# Fitting a minibinder to a Marinobacter Hpt domain

How do you cover a protein surface that mixes oily side chains with charged ones? Hiding hydrocarbon from water is generally favorable, but burying a charge is costly unless it finds a partner. A mostly helical site on an Hpt domain-containing protein from Marinobacter poses this problem for a 63-residue minibinder. All the structures and outcomes here are computed, not measured.

Target sequence: MHQITSGCGIEVLSERVLQQLARDTSSDALPRLLTVFMGEVKKRVQLIEEAFGNDDEAELREQTHALKSCAGTFGGLRLQESAKRLEEAASSGRAMKTPGLMEDLGKVAERTLIEYAQYQIDLENAS

Starting binder: SRRRERRREALDRAMNLVRLIVEAFGLSPEVRALVRKIRRIAARGSPDAAPVILRVIRRIVRQ

The binder meets the target with its first and third helices. Each trial makes substitutions in the best design so far, called the baseline, and is judged against it.

## 1. N16I and L20A

On the binder's first helix, N16 hydrogen-bonds to target T73, and L20 lies against target V36, E40 and F74. Would skipping these substitutions mean missing a better binder?

Yes: predicted binding improves greatly, and this becomes the baseline. I16 packs against target S69 and T73, while A20 only grazes L33, V36 and F74. A nonpolar contact at 16 may outweigh the hydrogen bond, or shrinking 20 may relieve crowding. The trial cannot separate the two.

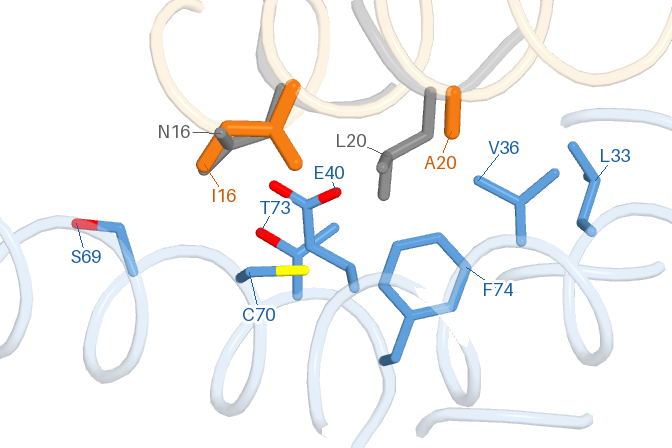
N16I and L20A near target S69, T73, V36 and F74, with old side chains gray, new ones orange and target residues blue. Throughout, dashed lines are the polar contacts of just the one model drawn; the text follows the consensus of the predictions, so the two can differ.

## 2. I16T, L54N and R58Y

Binder I16 touches target S69 and T73. On the third helix, L54 rests on target D24, while R58 touches T25 and holds D24 by a salt bridge and a backbone hydrogen bond. Which way does predicted affinity move?

Sharply down. The binder shifts, and although T16 hydrogen-bonds to target S69, neither N54 nor Y58 keeps a steady contact. Binder R13 also loses its salt bridge to D24. Letting go of that aspartate is a plausible cause.

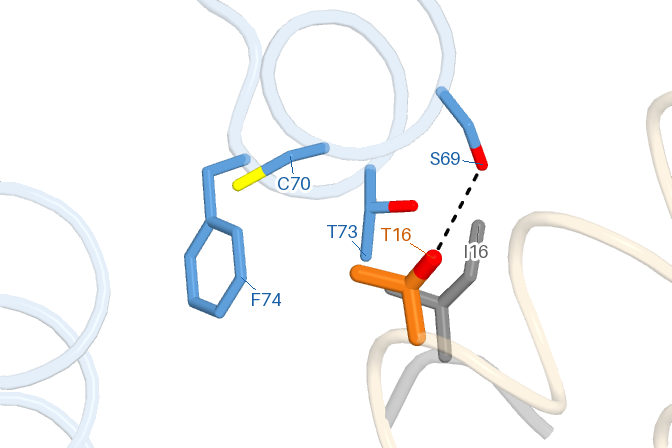
I16T beside target S69, C70 and T73.

## 3. A24E

Binder A24, on the first helix, sits against target R32. Does the A24E variant hold on more tightly?

Seemingly not: its predicted grip is far weaker, and no reliable pose emerges. Opposite charges attract, but glutamate may be too long or too costly to strip of water here.

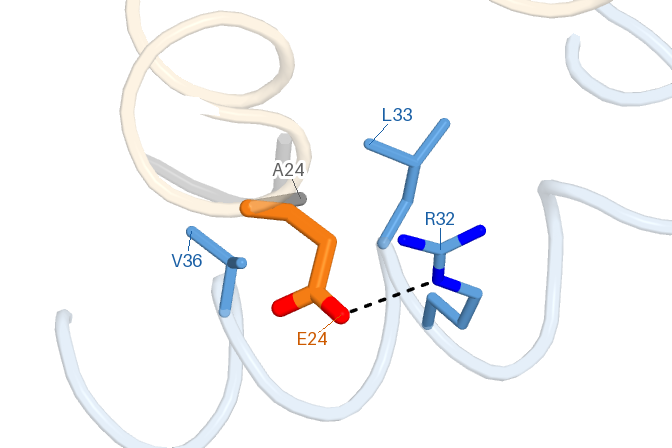
A24E near target R32, L33 and V36.

## 4. R39E

R39, on the binder's second helix, has no lasting contact with the target. What does reversing its charge do?

Predicted binding becomes stronger, and R39E joins the baseline. E39 makes no steady contact either, so the interface does not explain the gain. Easing repulsion within this arginine-rich binder is one possibility.

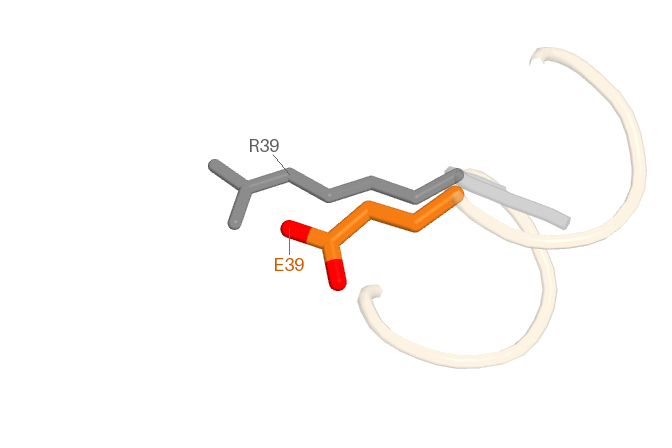
R39E, with no target residue close enough to draw.

## 5. V18A, I21V and A33P

On the binder's first helix, I21 brushes target T25 and L33. Neither V18 nor second-helix A33 steadily touches the target. Do these substitutions reduce affinity?

No, they raise it in the prediction, and all three carry forward. V21 now packs against target L33, while A18 and P33 stay out of contact. Valine may fit more snugly, though the other two could help by adjusting the fold.

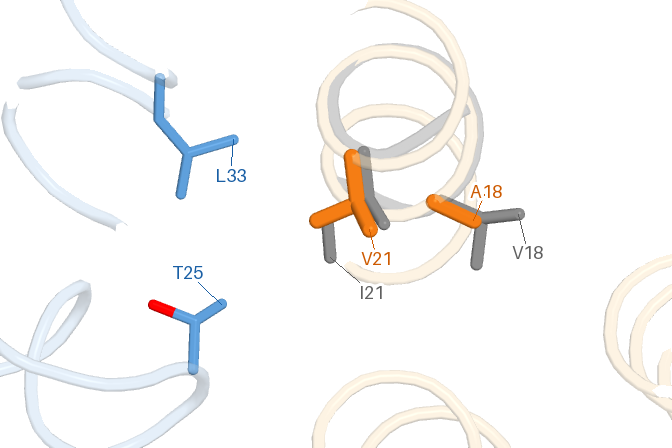
I21V and V18A, shown with target T25 and L33.

## 6. E30A

E30 lies in a binder loop, without a steady target contact. Would leaving out E30A cost us a better binder?

No, predicted binding is about the same, so the baseline stands. Alanine makes no contact either, which probably explains the indifference.

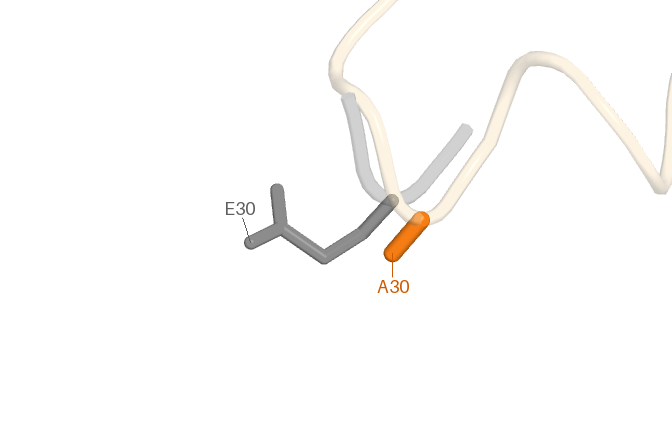
E30A, with no target residue near enough to show.

## 7. A24E on the updated baseline

Binder A24 still rests on target R32, but the binder has changed since trial 3. In which direction does glutamate push affinity now?

Downward, by the prediction. This time E24 packs against R32 and forms a salt bridge with it, yet alanine still does better. The ion pair apparently does not repay the cost of placing a larger, charged group here.

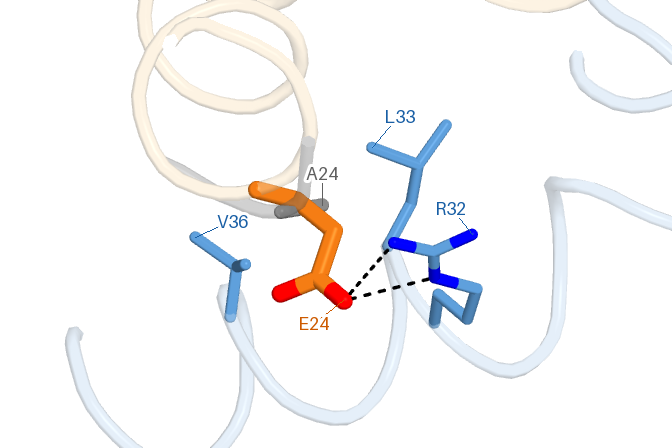
A24E beside target R32, with L33 and V36 nearby.

## 8. A20R, F25A and V61K

Binder A20 touches target F74, F25 covers target A29 and R32, and third-helix V61 meets target T25 and A29. Does this variant grip more tightly?

Apparently not: predicted binding falls steeply, with no dependable pose. Two nonpolar contacts become charged and an aromatic ring disappears, and any of these could be responsible.

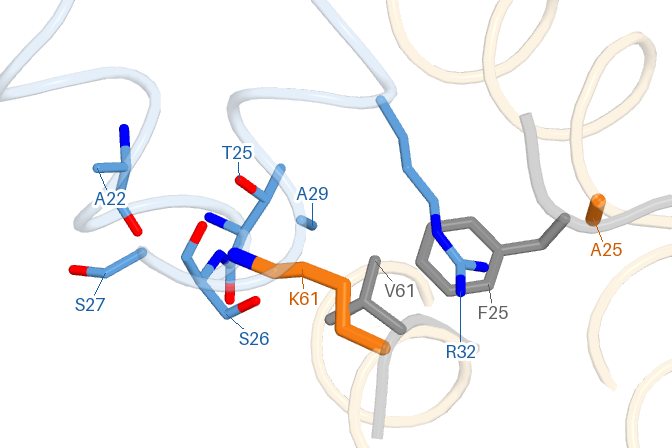
V61K and F25A laid onto the baseline's pose, near target T25, A29 and R32.

## 9. R2P

R2 sits at the start of the binder's first helix, with no steady target contact. What consequence does proline have?

Essentially none for predicted binding, and the baseline stays. P2 is also out of contact, and helices generally tolerate proline in their first turn.

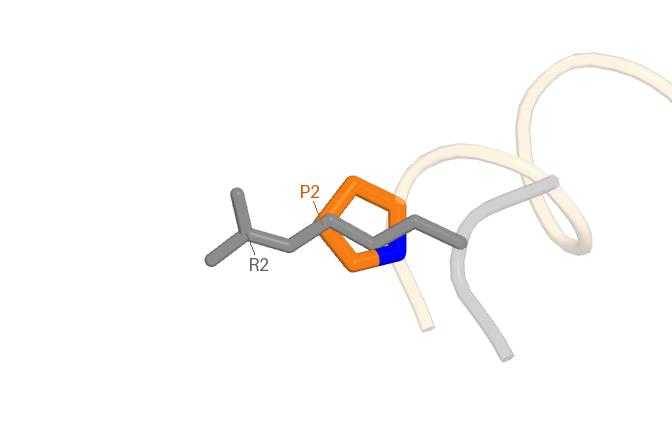
R2P, with no target residue within drawing range.

## 10. E23Y, A24D and I57L

Binder E23 leans on target V36, A24 on target R32, and third-helix I57 lightly touches target D24 and T25. Do these substitutions lower affinity?

Yes, predicted affinity drops a long way, and the pose is uncertain. Aspartate at 24 is a suspect, given how glutamate fares there, but the other substitutions may contribute.

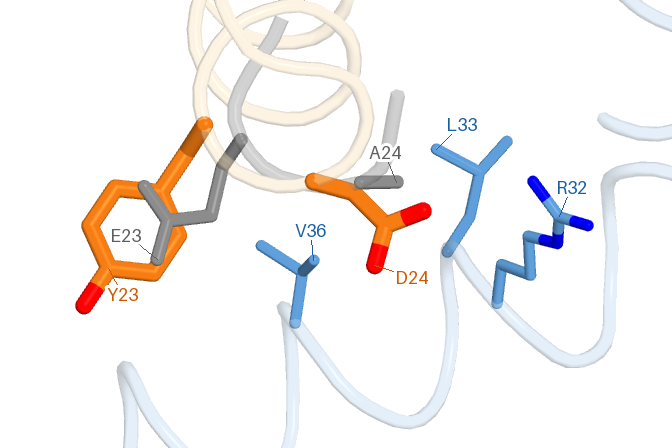
A24D and E23Y placed on the baseline's pose, beside target R32, L33 and V36.

## 11. R7H and E30A

Neither R7, on the binder's first helix, nor loop residue E30 steadily touches the target. Would discarding this pair mean losing an improvement?

No, predicted binding barely differs, and neither is kept. H7 and A30 also lack steady contacts, so they probably leave the interface undisturbed.

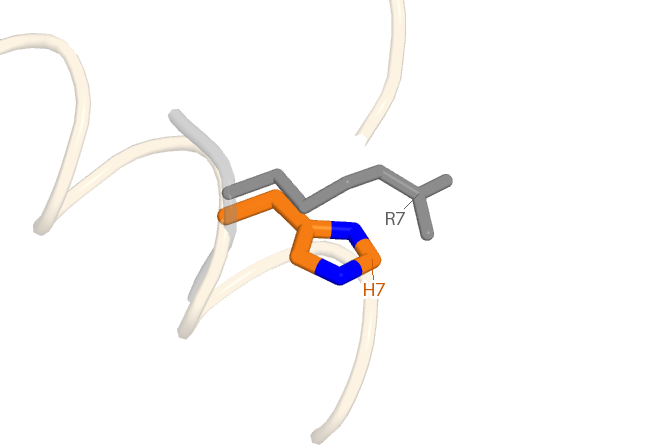
R7H, with no target residue close enough to appear.

## 12. E23K and A24R

Binder E23 and A24 contact target V36 and R32, respectively. Where does predicted affinity go when both become positive?

Far down. The binder moves: K23 forms a salt bridge with target E40 but approaches the like-charged R44, and R24 lands on V36. Binder R13, A20 and V21 lose their contacts with target D24, F74 and L33. Arginine's bulk and charge next to target R32 may force the shift.

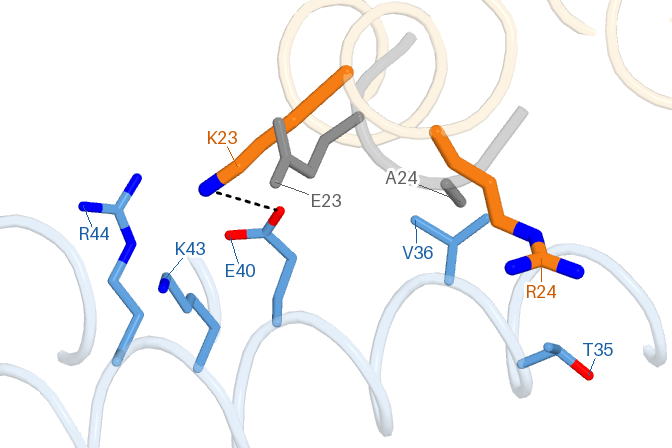
E23K and A24R near target V36, E40 and R44, with the old binder laid onto the new pose.

## 13. A20V

Binder A20 rests against target F74. Does valine hold on more tightly?

Seemingly not; the predicted grip stays similar, and alanine remains. V20 reaches target L33 and V36 as well as F74, while binder R19 gains a salt bridge to E40 but nears R44. There seems to be room for valine, though the extra contacts bring no clear benefit.

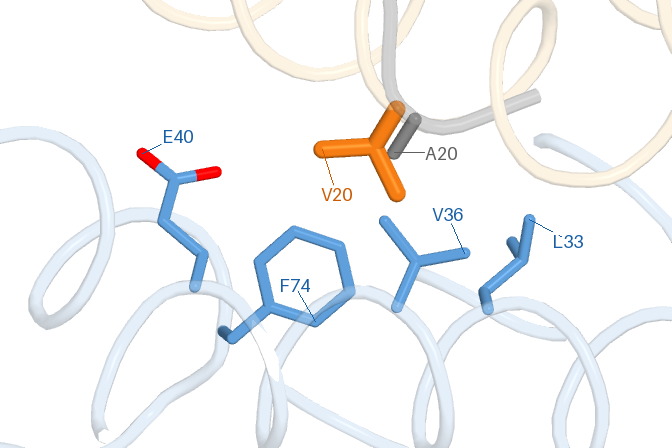
A20V among target L33, V36, E40 and F74.

## 14. A20W and V21Q

Binder A20 and V21 touch the hydrophobic target residues F74 and L33. What do these substitutions do to binding?

It becomes much weaker in the prediction, with no trustworthy pose. Tryptophan may overfill a space that accepts alanine or valine, and glutamine brings a polar amide to an oily contact.

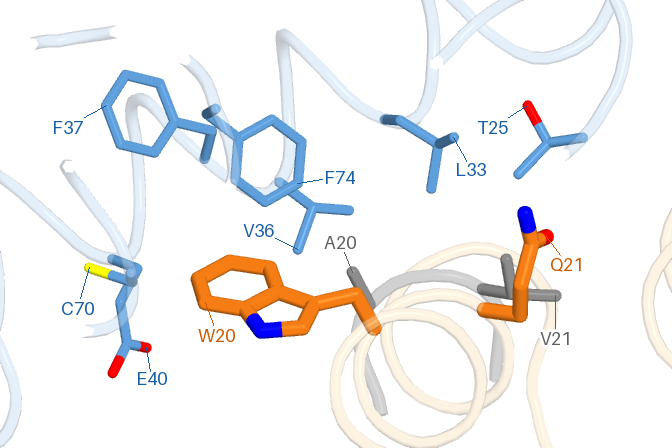
A20W and V21Q near target L33, V36 and F74.

## 15. E23W, F25D and L54A

Binder E23 meets target V36, F25 lies over target A29 and R32, and L54 touches target D24. Does this trio reduce affinity?

Yes, predicted affinity falls heavily, and no convincing pose is found. As in trial 8, losing the ring at 25 may matter, but neither trial tests that alone.

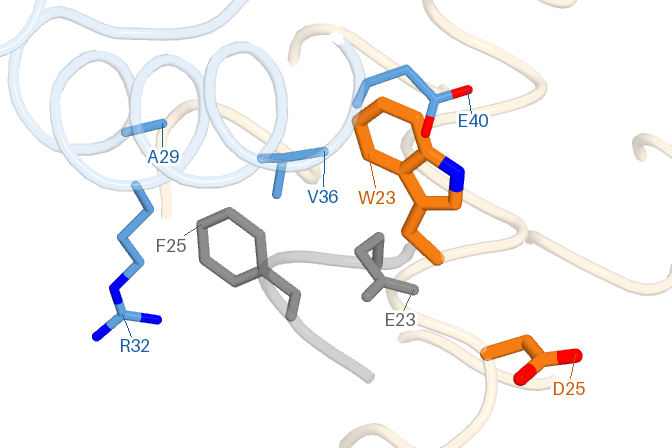
E23W and F25D overlaid on the baseline's pose, near target A29, R32 and V36.

## 16. I57P and R58I

Binder I57 skims target D24 and T25, while R58 packs against both and hydrogen-bonds to the D24 backbone. Would passing over this pair forfeit a better binder?

No, predicted binding declines sharply. P57 just brushes D24, and I58 touches only T25. Binder R13, V21 and V61 lose contacts too. Isoleucine cannot supply arginine's side-chain hydrogen bond, and proline may distort the third helix.

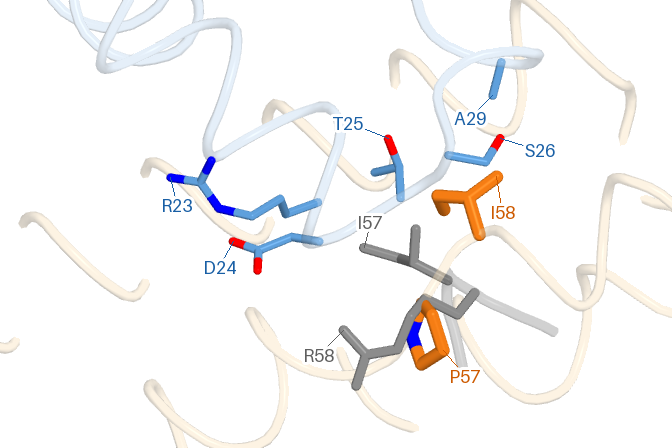
R58I and I57P beside target R23, D24 and T25.

## 17. R13T

R13, on the binder's first helix, forms a salt bridge with target D24. Which way does threonine shift affinity?

Predicted affinity drops, and the baseline stands. T13 packs against target T73 instead, and binder R58 loses touch with T25. A short, neutral side chain cannot replace the charge pair, which likely helps seat the binder.

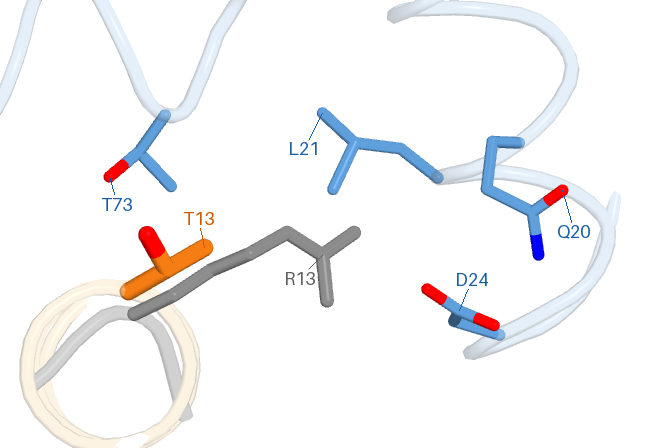
R13T near target L21, D24 and T73.

## What this target wants

The best design comes from trial 5 and carries N16I, V18A, L20A, I21V, A33P and R39E. It is predicted to bind far better than the start, with a confidently modelled interface.

Final binder: SRRRERRREALDRAMILARAVVEAFGLSPEVRPLVRKIERIAARGSPDAAPVILRVIRRIVRQ

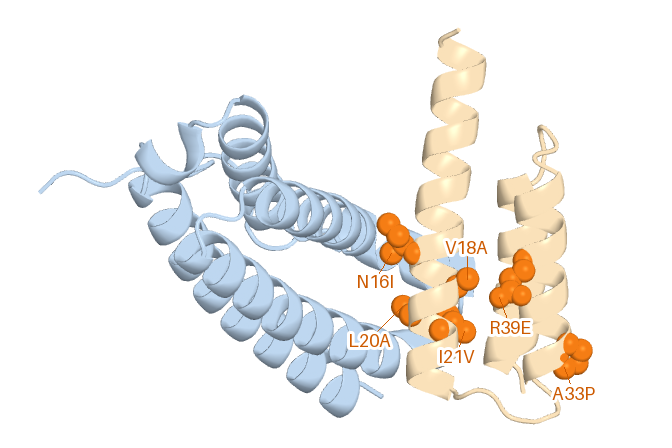
The final complex, with the target pale blue, the binder pale orange and side chains that differ from the start as orange spheres.

The predictions favor compact nonpolar side chains along the binder's first helix: I16 on target S69, C70 and T73, alanine or valine at 20 on F74, V21 on L33, and A24 against R32. Support for I16 and V21 comes from combined substitutions. Binder L17 on target L21, E23 on V36, and F25 on A29 and R32 complete this face.

They also favor keeping the binder's hold around target D24 and T25: a salt bridge from R13, a backbone hydrogen bond from R58, and packing from L54 and V61. Of these, only R13 is tested alone.

The clearest thing to avoid is a charged side chain at binder position 24, even one that can pair with target R32. Variants with very large residues at 20, no ring at 25 or no arginine at 58 also fare badly in the predictions, though always alongside other substitutions.